# A nanobody against a nitrate reductase assembly chaperone

The target was a bacterial nitrate reductase molybdenum cofactor assembly chaperone, or possibly one domain of it.

Target sequence: MNRTRQLFESLAILLSYPKGEIGVVAGQAIAALEGECPEIADRLQEFALTIGRLPLSEREELFTRTFDINPLCCQEVGWQIFGECYDRGGFLVEMRGLLRDRGVTESGELPDHLTHLLALFPRLDDAEAWKLGKDRMVPAIEKMLEGFKDDVNPYRDLLDVVRIVTLKTHLPEGAEHEEADHVR

The site lay on helices. One stretch presented Gly23, Val24, Ala26, Gly27, Gln28, Ile30, Ala31 and Glu34, and another Gln45, Glu46, Ala48, Leu49, Thr50 and Arg53. The binder was a nanobody of 121 residues.

Starting nanobody: QVQLQESGGGLVQAGGSLRLSCAASGTTSRILEMGWYRQAPGKEREFVAAIRRGGRTNYADSVKGRFTISRDNAKNTVYLQMNSLKPEDTAVYYCAVTVLLLSVKYLKQYWGQGTQVTVSS

In silico complex, binder last:
Amino acid sequence: MNRTRQLFESLAILLSYPKGEIGVVAGQAIAALEGECPEIADRLQEFALTIGRLPLSEREELFTRTFDINPLCCQEVGWQIFGECYDRGGFLVEMRGLLRDRGVTESGELPDHLTHLLALFPRLDDAEAWKLGKDRMVPAIEKMLEGFKDDVNPYRDLLDVVRIVTLKTHLPEGAEHEEADHVR
Amino acid sequence: QVQLQESGGGLVQAGGSLRLSCAASGTTSRILEMGWYRQAPGKEREFVAAIRRGGRTNYADSVKGRFTISRDNAKNTVYLQMNSLKPEDTAVYYCAVTVLLLSVKYLKQYWGQGTQVTVSS
């Protein structure tokens, strides 16, 4: 498994409902970033330390409060982009097709769930990945981030790490200048 | 392997003070955070305080203003100054350190054996 695929699969697990210790998954993700993107590896480290202090029951409650109850932060990318609009149906069909065609096993989440798209992303060619990341994943994450009212929720840091690595992965040479216009 | 040596527990009257210490030794290639947790009988272990390598501290609401965490980086030792102790602070206090083990790509937390703090009313 190449470093990019391991990174995105680790991030998908960190954004999934907590099941136990995160030391292996967090360590893998941090190590993957430290050689290439040390500034964002430190951000992921902060997330991992903060979450690691919580017993599993409190991590489960935090996850549910962050993503499952609050529609502003739900991880369904199609919902963030399209809402209840008919166009989400088309996006769900498209994502299911890509997941099947690229060998990503669907979990119990809908096809447009961010964790599915994270697992899918490193399996796409550069043009496909750039379009999915730029037109769907990043705008959805930015809308989710607006739902965080302050800096105390550690999932804000994790989502910001995911946003940044999604933009940097498959980035065509010379495209870095476009990033500045998206910062509010 | 990281080994933790805790000290400083004991019996104290309400309103009193204790200072806990915990020295980390062994393979400590990158200690990211050192901290304290506690567990009262019949309750879940709870976070008390932590200090990160850069000096940033965090406290549980129940101890904020009464407890102070500090560290001596040269000795890999963390201290917990506990003032204005209450009977509800009675618990076993555990030292914990979090280490990034880069060779195996693992973020691991090590625990001490615990030291008893008893606050009589």
């Amino acid at each position: 498994m190449n470093r990019t695929r391991q990174l995105f699969e680790s991030l998908a697990i960190l954004l999934s409902y907590p099941k136990g210790e995160i030391g292996v998954v967090a360590g893998q993700a941090i190590a993957a970033l430290e050689g290439e993107c040390p500034e964002i590896a430190d951000r992921l480290q902060e997330f991992a330390l903060t979450i690691g202090r919580l017993p599993l029951s409190e991590r489960e409650e935090l996850f549910t409060r962050t993503f499952d109850i609050n529609p502003l932060c739900c991880q369904e990318v199609g919902w963030q982009i399209f809402g209840e609009c008919y166009d989400r149906g088309g996006f769900l069909v498209e994502m299911r097709g890509l997941l099947r065609d690229r060998g990503v096993t669907e979990s119990g989440e809908l096809p447009d769930h961010l964790t599915h798209l994270l697992a899918l992303f490193p399996r796409l060619d550069d043009a496909e990945a750039w379009k999915l990341g730029k037109d769907r994943m990043v705008p959805a994450i930015e809308k989710m981030l607006e739902g965080f009212k302050d800096d105390v929720n550690p999932y804000r840091d994790l989502l910001d790490v995911v946003r940044i690595v999604t933009l940097k992965t498959h980035l065509p040479e010379g495209a870095e200048h476009e990033e500045a216009d998206h910062v509010r | 392997q990281v080994q933790l040596q805790e000290s400083g527990g004991g019996l104290v009257q309400a309103g009193g003070s204790l200072r806990l210490s915990c020295a980390a030794s062994g393979t400590t290639s990158r200690i990211l955070e050192m901290g304290w947790y506690r567990q009262a009988p019949g309750k879940e272990r709870e976070f008390v305080a932590a200090i990160r390598r850069g000096g940033r501290t965090n406290y549980a609401d129940s101890v904020k203003g009464r407890f102070t965490i500090s560290r001596d980086n040269a000795k890999n030792t963390v201290y917990l100054q506990m003032n204005s102790l209450k009977p509800e602070d009675t618990a076993v206090y555990y030292c914990a350190v979090t280490v990034l083990l880069l060779s195996v790509k693992y973020l691991k937390q090590y625990w001490g054996q615990g030291t008893q703090v008893t606050v009589s009313s």

All structures were computer models, and all effects on binding were predicted from them rather than measured. Numbering is sequential along each chain, not by an antibody scheme. Each mutant carried one or more swaps in the nanobody and was compared with the parent sequence, the best design up to that point.

1. Arg56→His, Leu102→Gln and Leu107→Tyr together were predicted to destabilize the complex. In the parent, Arg56 of CDR2 formed a salt bridge with target Glu46. In CDR3, Leu102 grazed target Glu34, while Leu107 lay against target Gly23 and shared a backbone hydrogen bond with it. Histidine, shorter and mostly neutral, would replace arginine poorly in an ion pair, but the mutant had no reliable pose and no single swap could be blamed.

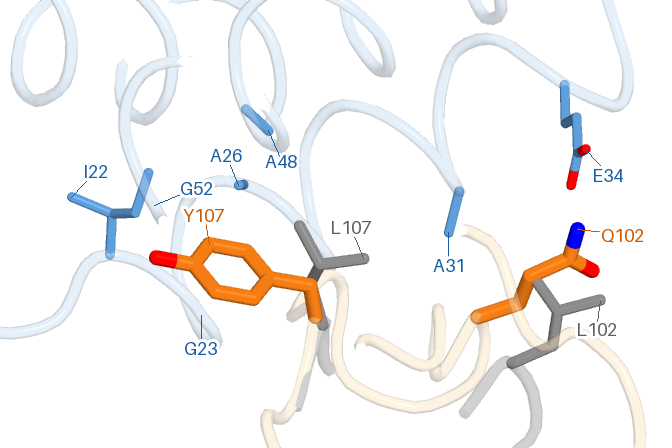
Leu107→Tyr and Leu102→Gln near target Gly23, Ala31 and Glu34, overlaid on the parent's pose, with old side chains gray, new ones orange and target residues blue. Each close-up shows one of several predicted models, with close polar atoms joined by dashes; the description keeps to bonds found in a majority of the models.

2. With Leu32→Tyr, Arg52→Lys and Arg56→Phe, predicted binding was weaker. Leu32 of CDR1 had rested on target Gln45 and Leu49. Arg52 of CDR2 had packed against target Glu46 and Leu49, paired with the charge of Glu46 and hydrogen-bonded to Thr50. Lysine offers fewer hydrogen-bonding groups, and phenylalanine could not preserve the Arg56 salt bridge. Poorer pairing with Glu46 was thus one possible cause, though the mutant could not be placed with confidence.

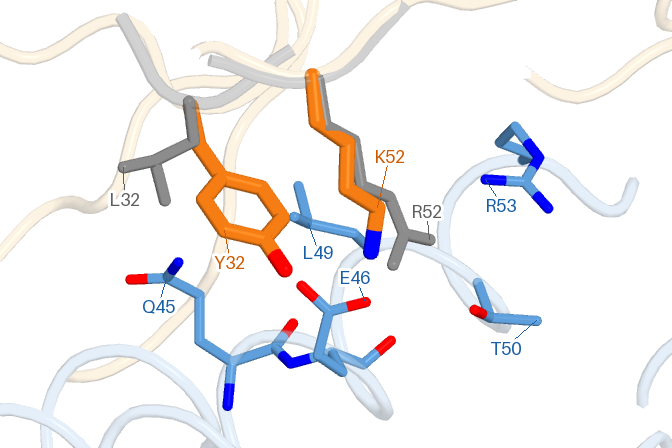
Arg52→Lys and Leu32→Tyr, overlaid on the parent's pose, beside target Gln45, Glu46, Leu49 and Thr50.

3. The predicted effect of Thr98→Phe, Lys105→Ala and Tyr106→Gly, all in CDR3, was negative. Thr98 had touched target Leu49, and Lys105 had lain against target Gln28 and Ala31, with a backbone hydrogen bond to Gln28. Tyr106 had covered target Gly23 and Val24 and hydrogen-bonded to Glu21. Added bulk, lost packing or a looser loop might each have contributed; no dependable pose emerged to distinguish them.

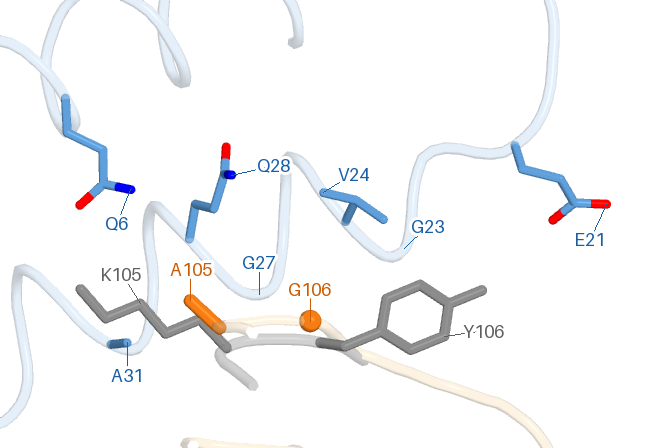
Lys105→Ala and Tyr106→Gly near target Glu21, Gly23, Val24, Gln28 and Ala31.

4. Arg30→Thr, Asn58→Glu and Leu102→Tyr left predicted binding about the same. Position 30 in CDR1 held no steady contact before or after. In CDR2, Glu58 formed a salt bridge with target Arg53, where asparagine had simply packed, and Tyr102 turned a glancing contact with target Glu34 into packing and a hydrogen bond. These exposed polar pairs may only have repaid the cost of shedding water. The parent was kept.

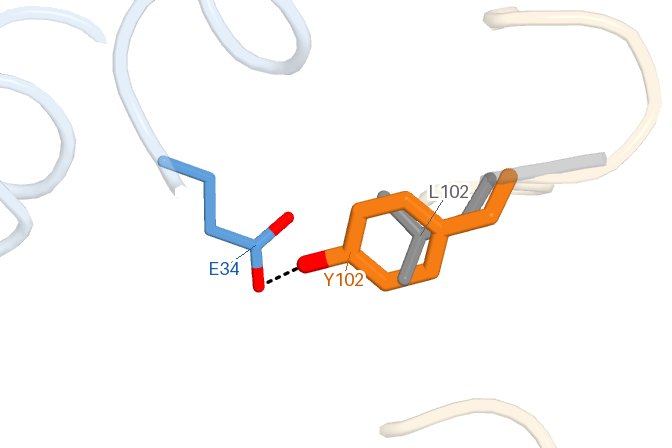
Leu102→Tyr beside target Glu34.

5. Leu100→Phe was predicted to weaken binding. This CDR3 leucine had only brushed target Gly27, Ile30 and Ala31's neighbour along the helix face, Glu34. The mutant lacked a trustworthy pose, so the contacts did not explain the loss.

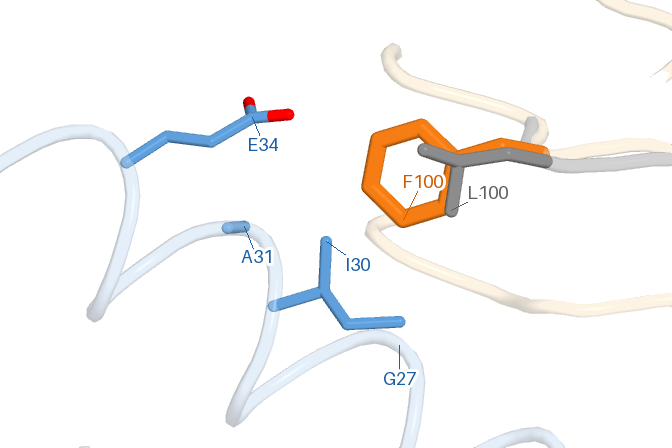
Leu100→Phe near target Gly27, Ile30, Ala31 and Glu34.

6. Lys105→Arg had a negative predicted effect. Lysine had packed against target Gln28 and Ala31 without forming a salt bridge. Arginine kept the charge but carried a broader tip, which may have suited this helix face less well. Its placement remained uncertain.

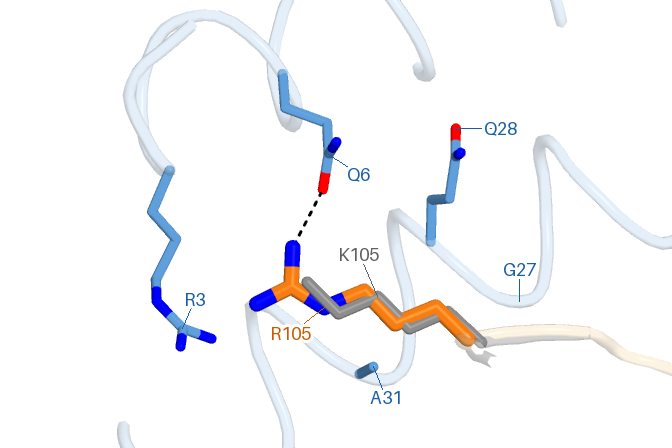
Lys105→Arg near target Gly27, Gln28 and Ala31.

7. Ala50→Asp, in CDR2, was predicted to destabilize the complex. Alanine had made only a faint contact with target Arg53. An acid might seem a natural partner, but no convincing pose was found. A carboxylate here may have been partly buried without reaching the arginine.

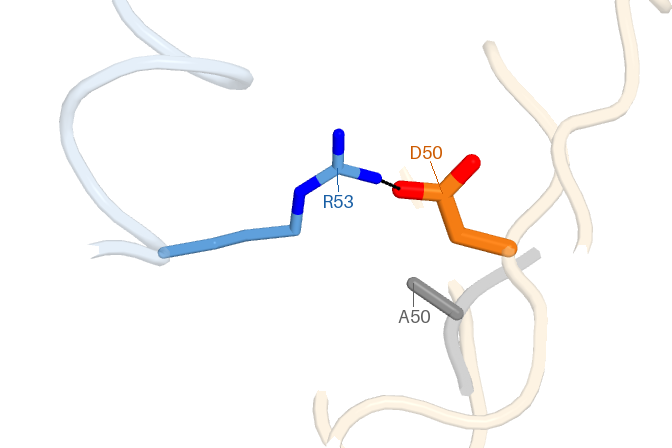
Ala50→Asp near target Arg53.

8. Lys105→Pro was predicted to stabilize the complex. Proline, which has no backbone NH, lost the backbone hydrogen bond to target Gln28, but kept the packing on Gln28 and Ala31 and added Gly27. Its compact ring probably suited the flat surface left by glycine and alanine, and may also have stiffened CDR3. This mutant became the parent sequence.

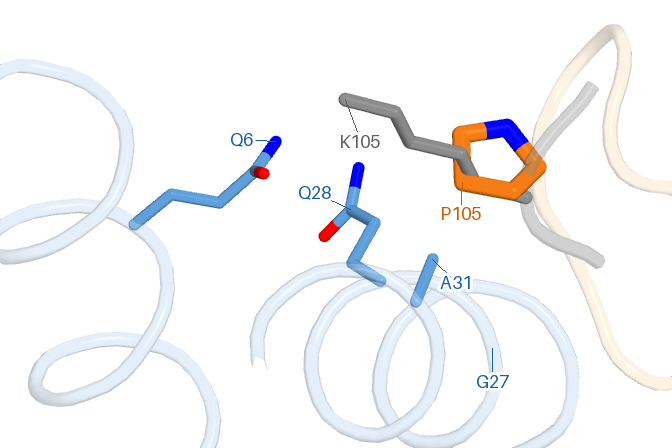
Lys105→Pro against target Gly27, Gln28 and Ala31.

9. Asn58→Tyr gave stronger predicted binding. In the current parent, asparagine both touched and hydrogen-bonded to target Arg53; tyrosine retained only the packing. An aromatic ring offers arginine a broad face, which may have been worth more than an exposed hydrogen bond. The swap was carried forward.

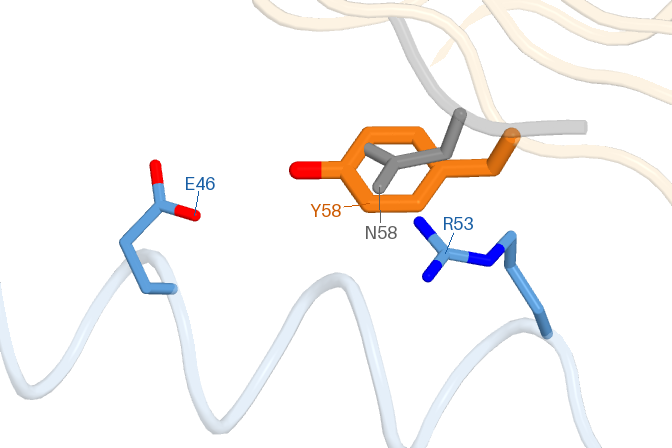
Asn58→Tyr near target Glu46 and Arg53.

10. For Thr98→Val, the predicted effect was strongly negative. Valine is nearly the same shape as threonine and still touched target Leu49, but other CDR3 contacts shifted. Pro105 lost target Gly27 and Gln28 to Tyr106, and Leu102 lost a contact with target Ala31. In this parent, removing the hydroxyl appeared to reseat the loop unfavorably.

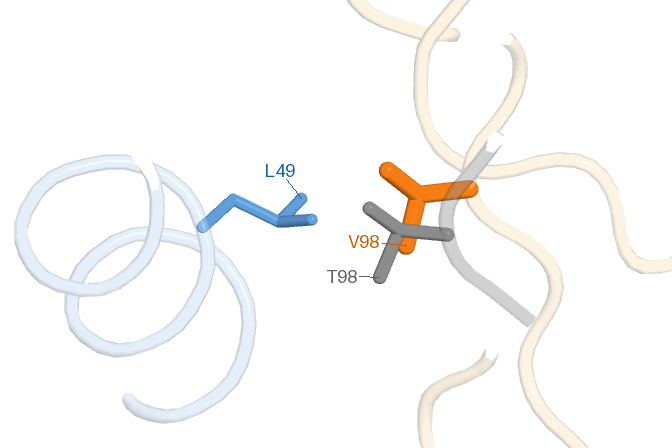
Thr98→Val beside target Leu49.

11. Leu100→Phe, now in the parent carrying Pro105 and Tyr58, made predicted binding much weaker. Leucine had by then settled against target Ile30. Again the mutant had no reliable pose, leaving open why the ring was not accommodated in this setting.

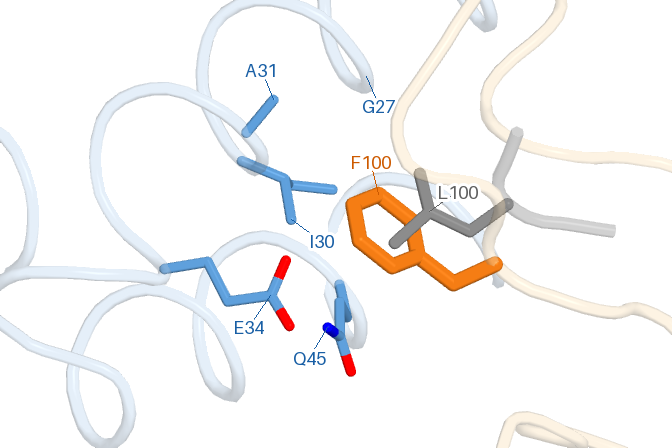
Leu100→Phe near target Gly27, Ile30 and Ala31.

12. Tyr106→Glu had a positive predicted effect. Tyrosine had covered target Gly23 and Val24, whereas glutamate touched only Val24 and formed no salt bridge. The contacts did not account for the gain, although a slimmer side chain may have let the loop settle more easily. Glu106 joined the parent sequence.

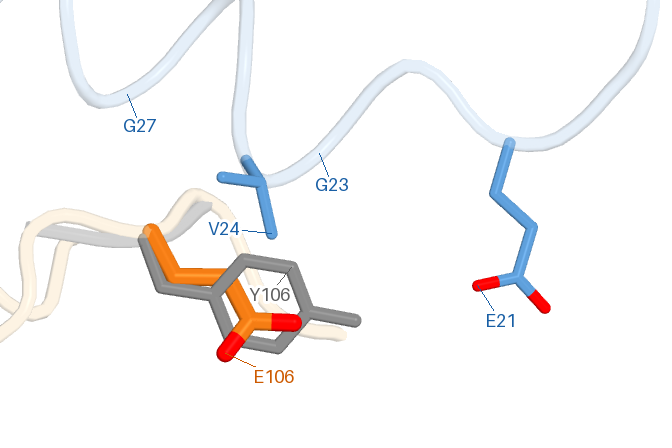
Pro105's neighbour swap, Tyr106→Glu, near target Glu21, Gly23 and Val24.

13. Pro105→Tyr was predicted to destabilize the complex greatly. Tyrosine restored the backbone hydrogen bond to target Gln28 and packed on Gln28 and Ala31, while Tyr58 gained a hydrogen bond to target Glu46. The contact with target Gly27, however, was gone. Proline's close fit or rigidity seemed to matter more than the added hydrogen bonds.

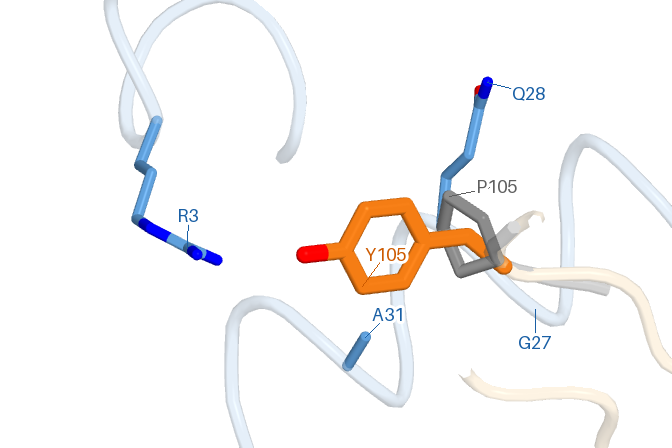
Pro105→Tyr beside target Gly27, Gln28 and Ala31.

14. Leu100→Phe, Ser103→Glu and Val104→Thr, all in CDR3, were together roughly neutral for predicted binding. Positions 103 and 104 had no lasting target contact in either form. Phe100 now spread across target Gly27, Ile30 and Ala31, where leucine had reached only Ile30. Perhaps offsetting this, Arg52 lost its packing on target Glu46, and Leu107 moved from target Gly23 to Ile30. Either the accompanying swaps or the inherited Glu106 could have made the ring tolerable. The parent was retained.

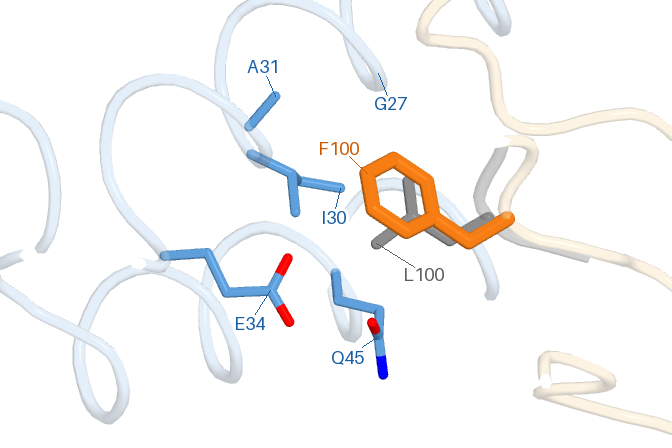
Leu100→Phe against target Gly27, Ile30 and Ala31.

15. Arg53→Ser, Thr98→Val and Leu100→Phe together were predicted to stabilize the complex. The nanobody's own Arg53, in CDR2, had skimmed target Gln45, and serine made no steady contact. Val98 kept the contact with target Leu49, and Phe100 added target Gly27 to Ile30. Leu107 exchanged its packing on target Gly23 and Ala48 for Ile30. A better nonpolar cluster around Ile30 was plausible, but no swap could take sole credit. Val98 and Phe100 had each fared badly alone in parents with Tyr106, so their effects apparently depended on the surrounding sequence. All three swaps were kept.

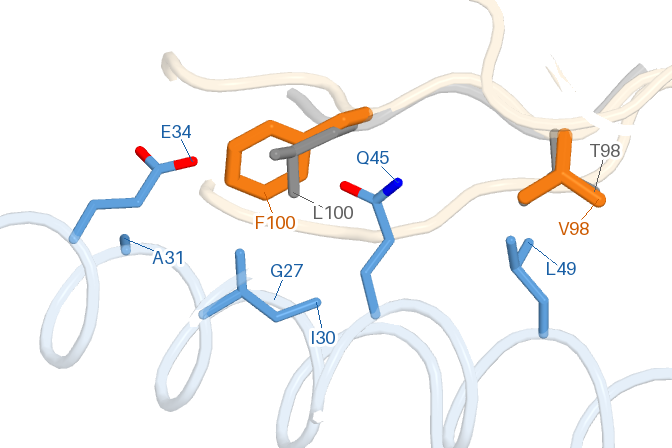
Leu100→Phe and Thr98→Val near target Gly27, Ile30 and Leu49.

Mutant 15 was the best design overall, with a confidently modelled interface and much stronger predicted binding than the starting nanobody. It carried Arg53→Ser, Asn58→Tyr, Thr98→Val, Leu100→Phe, Lys105→Pro and Tyr106→Glu.

Final nanobody: QVQLQESGGGLVQAGGSLRLSCAASGTTSRILEMGWYRQAPGKEREFVAAIRSGGRTYYADSVKGRFTISRDNAKNTVYLQMNSLKPEDTAVYYCAVVVFLLSVPELKQYWGQGTQVTVSS

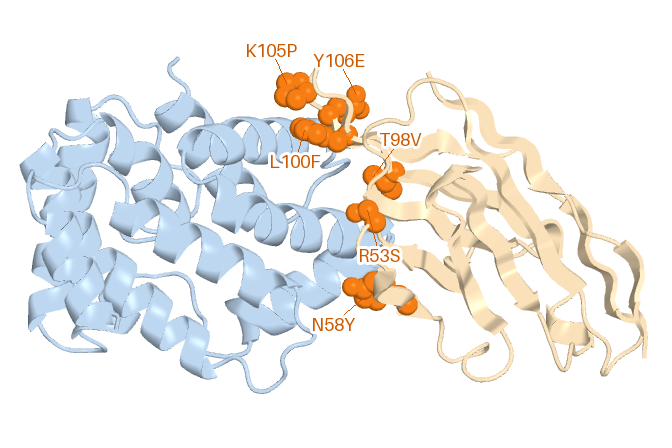
The final complex, with the target pale blue, the nanobody pale orange and the side chains that differ from the start as orange spheres.

On the target helix running from Gly23 to Glu34, the predictions favored close, largely nonpolar packing by CDR3. Compact Pro105 covered target Gly27, Gln28 and Ala31, and Phe100 and Leu107 met target Ile30, with Leu107 also holding a backbone hydrogen bond to Gly23. Glutamate was preferred to tyrosine at nanobody position 106, and Arg30 ended up paired with target Glu34.

On the other helix, the favored design placed aliphatic Leu32 and Val98 against target Leu49, and Arg52 against target Glu46 and Thr50. Target Arg53 was met by an acid, Glu33, and two aromatic rings, Tyr58 and framework Phe47. Of these positions, only 58 and 98 were tested singly.

The predictions argued against long or bulky side chains at nanobody position 105, aspartate at 50, and Val98 or Phe100 introduced alone into a loop bearing Tyr106. They also gave no reason to replace Arg52 or Arg56, although these were changed only in combinations. Across the site, they appeared to favor a well-seated loop over additional hydrogen bonds and salt bridges.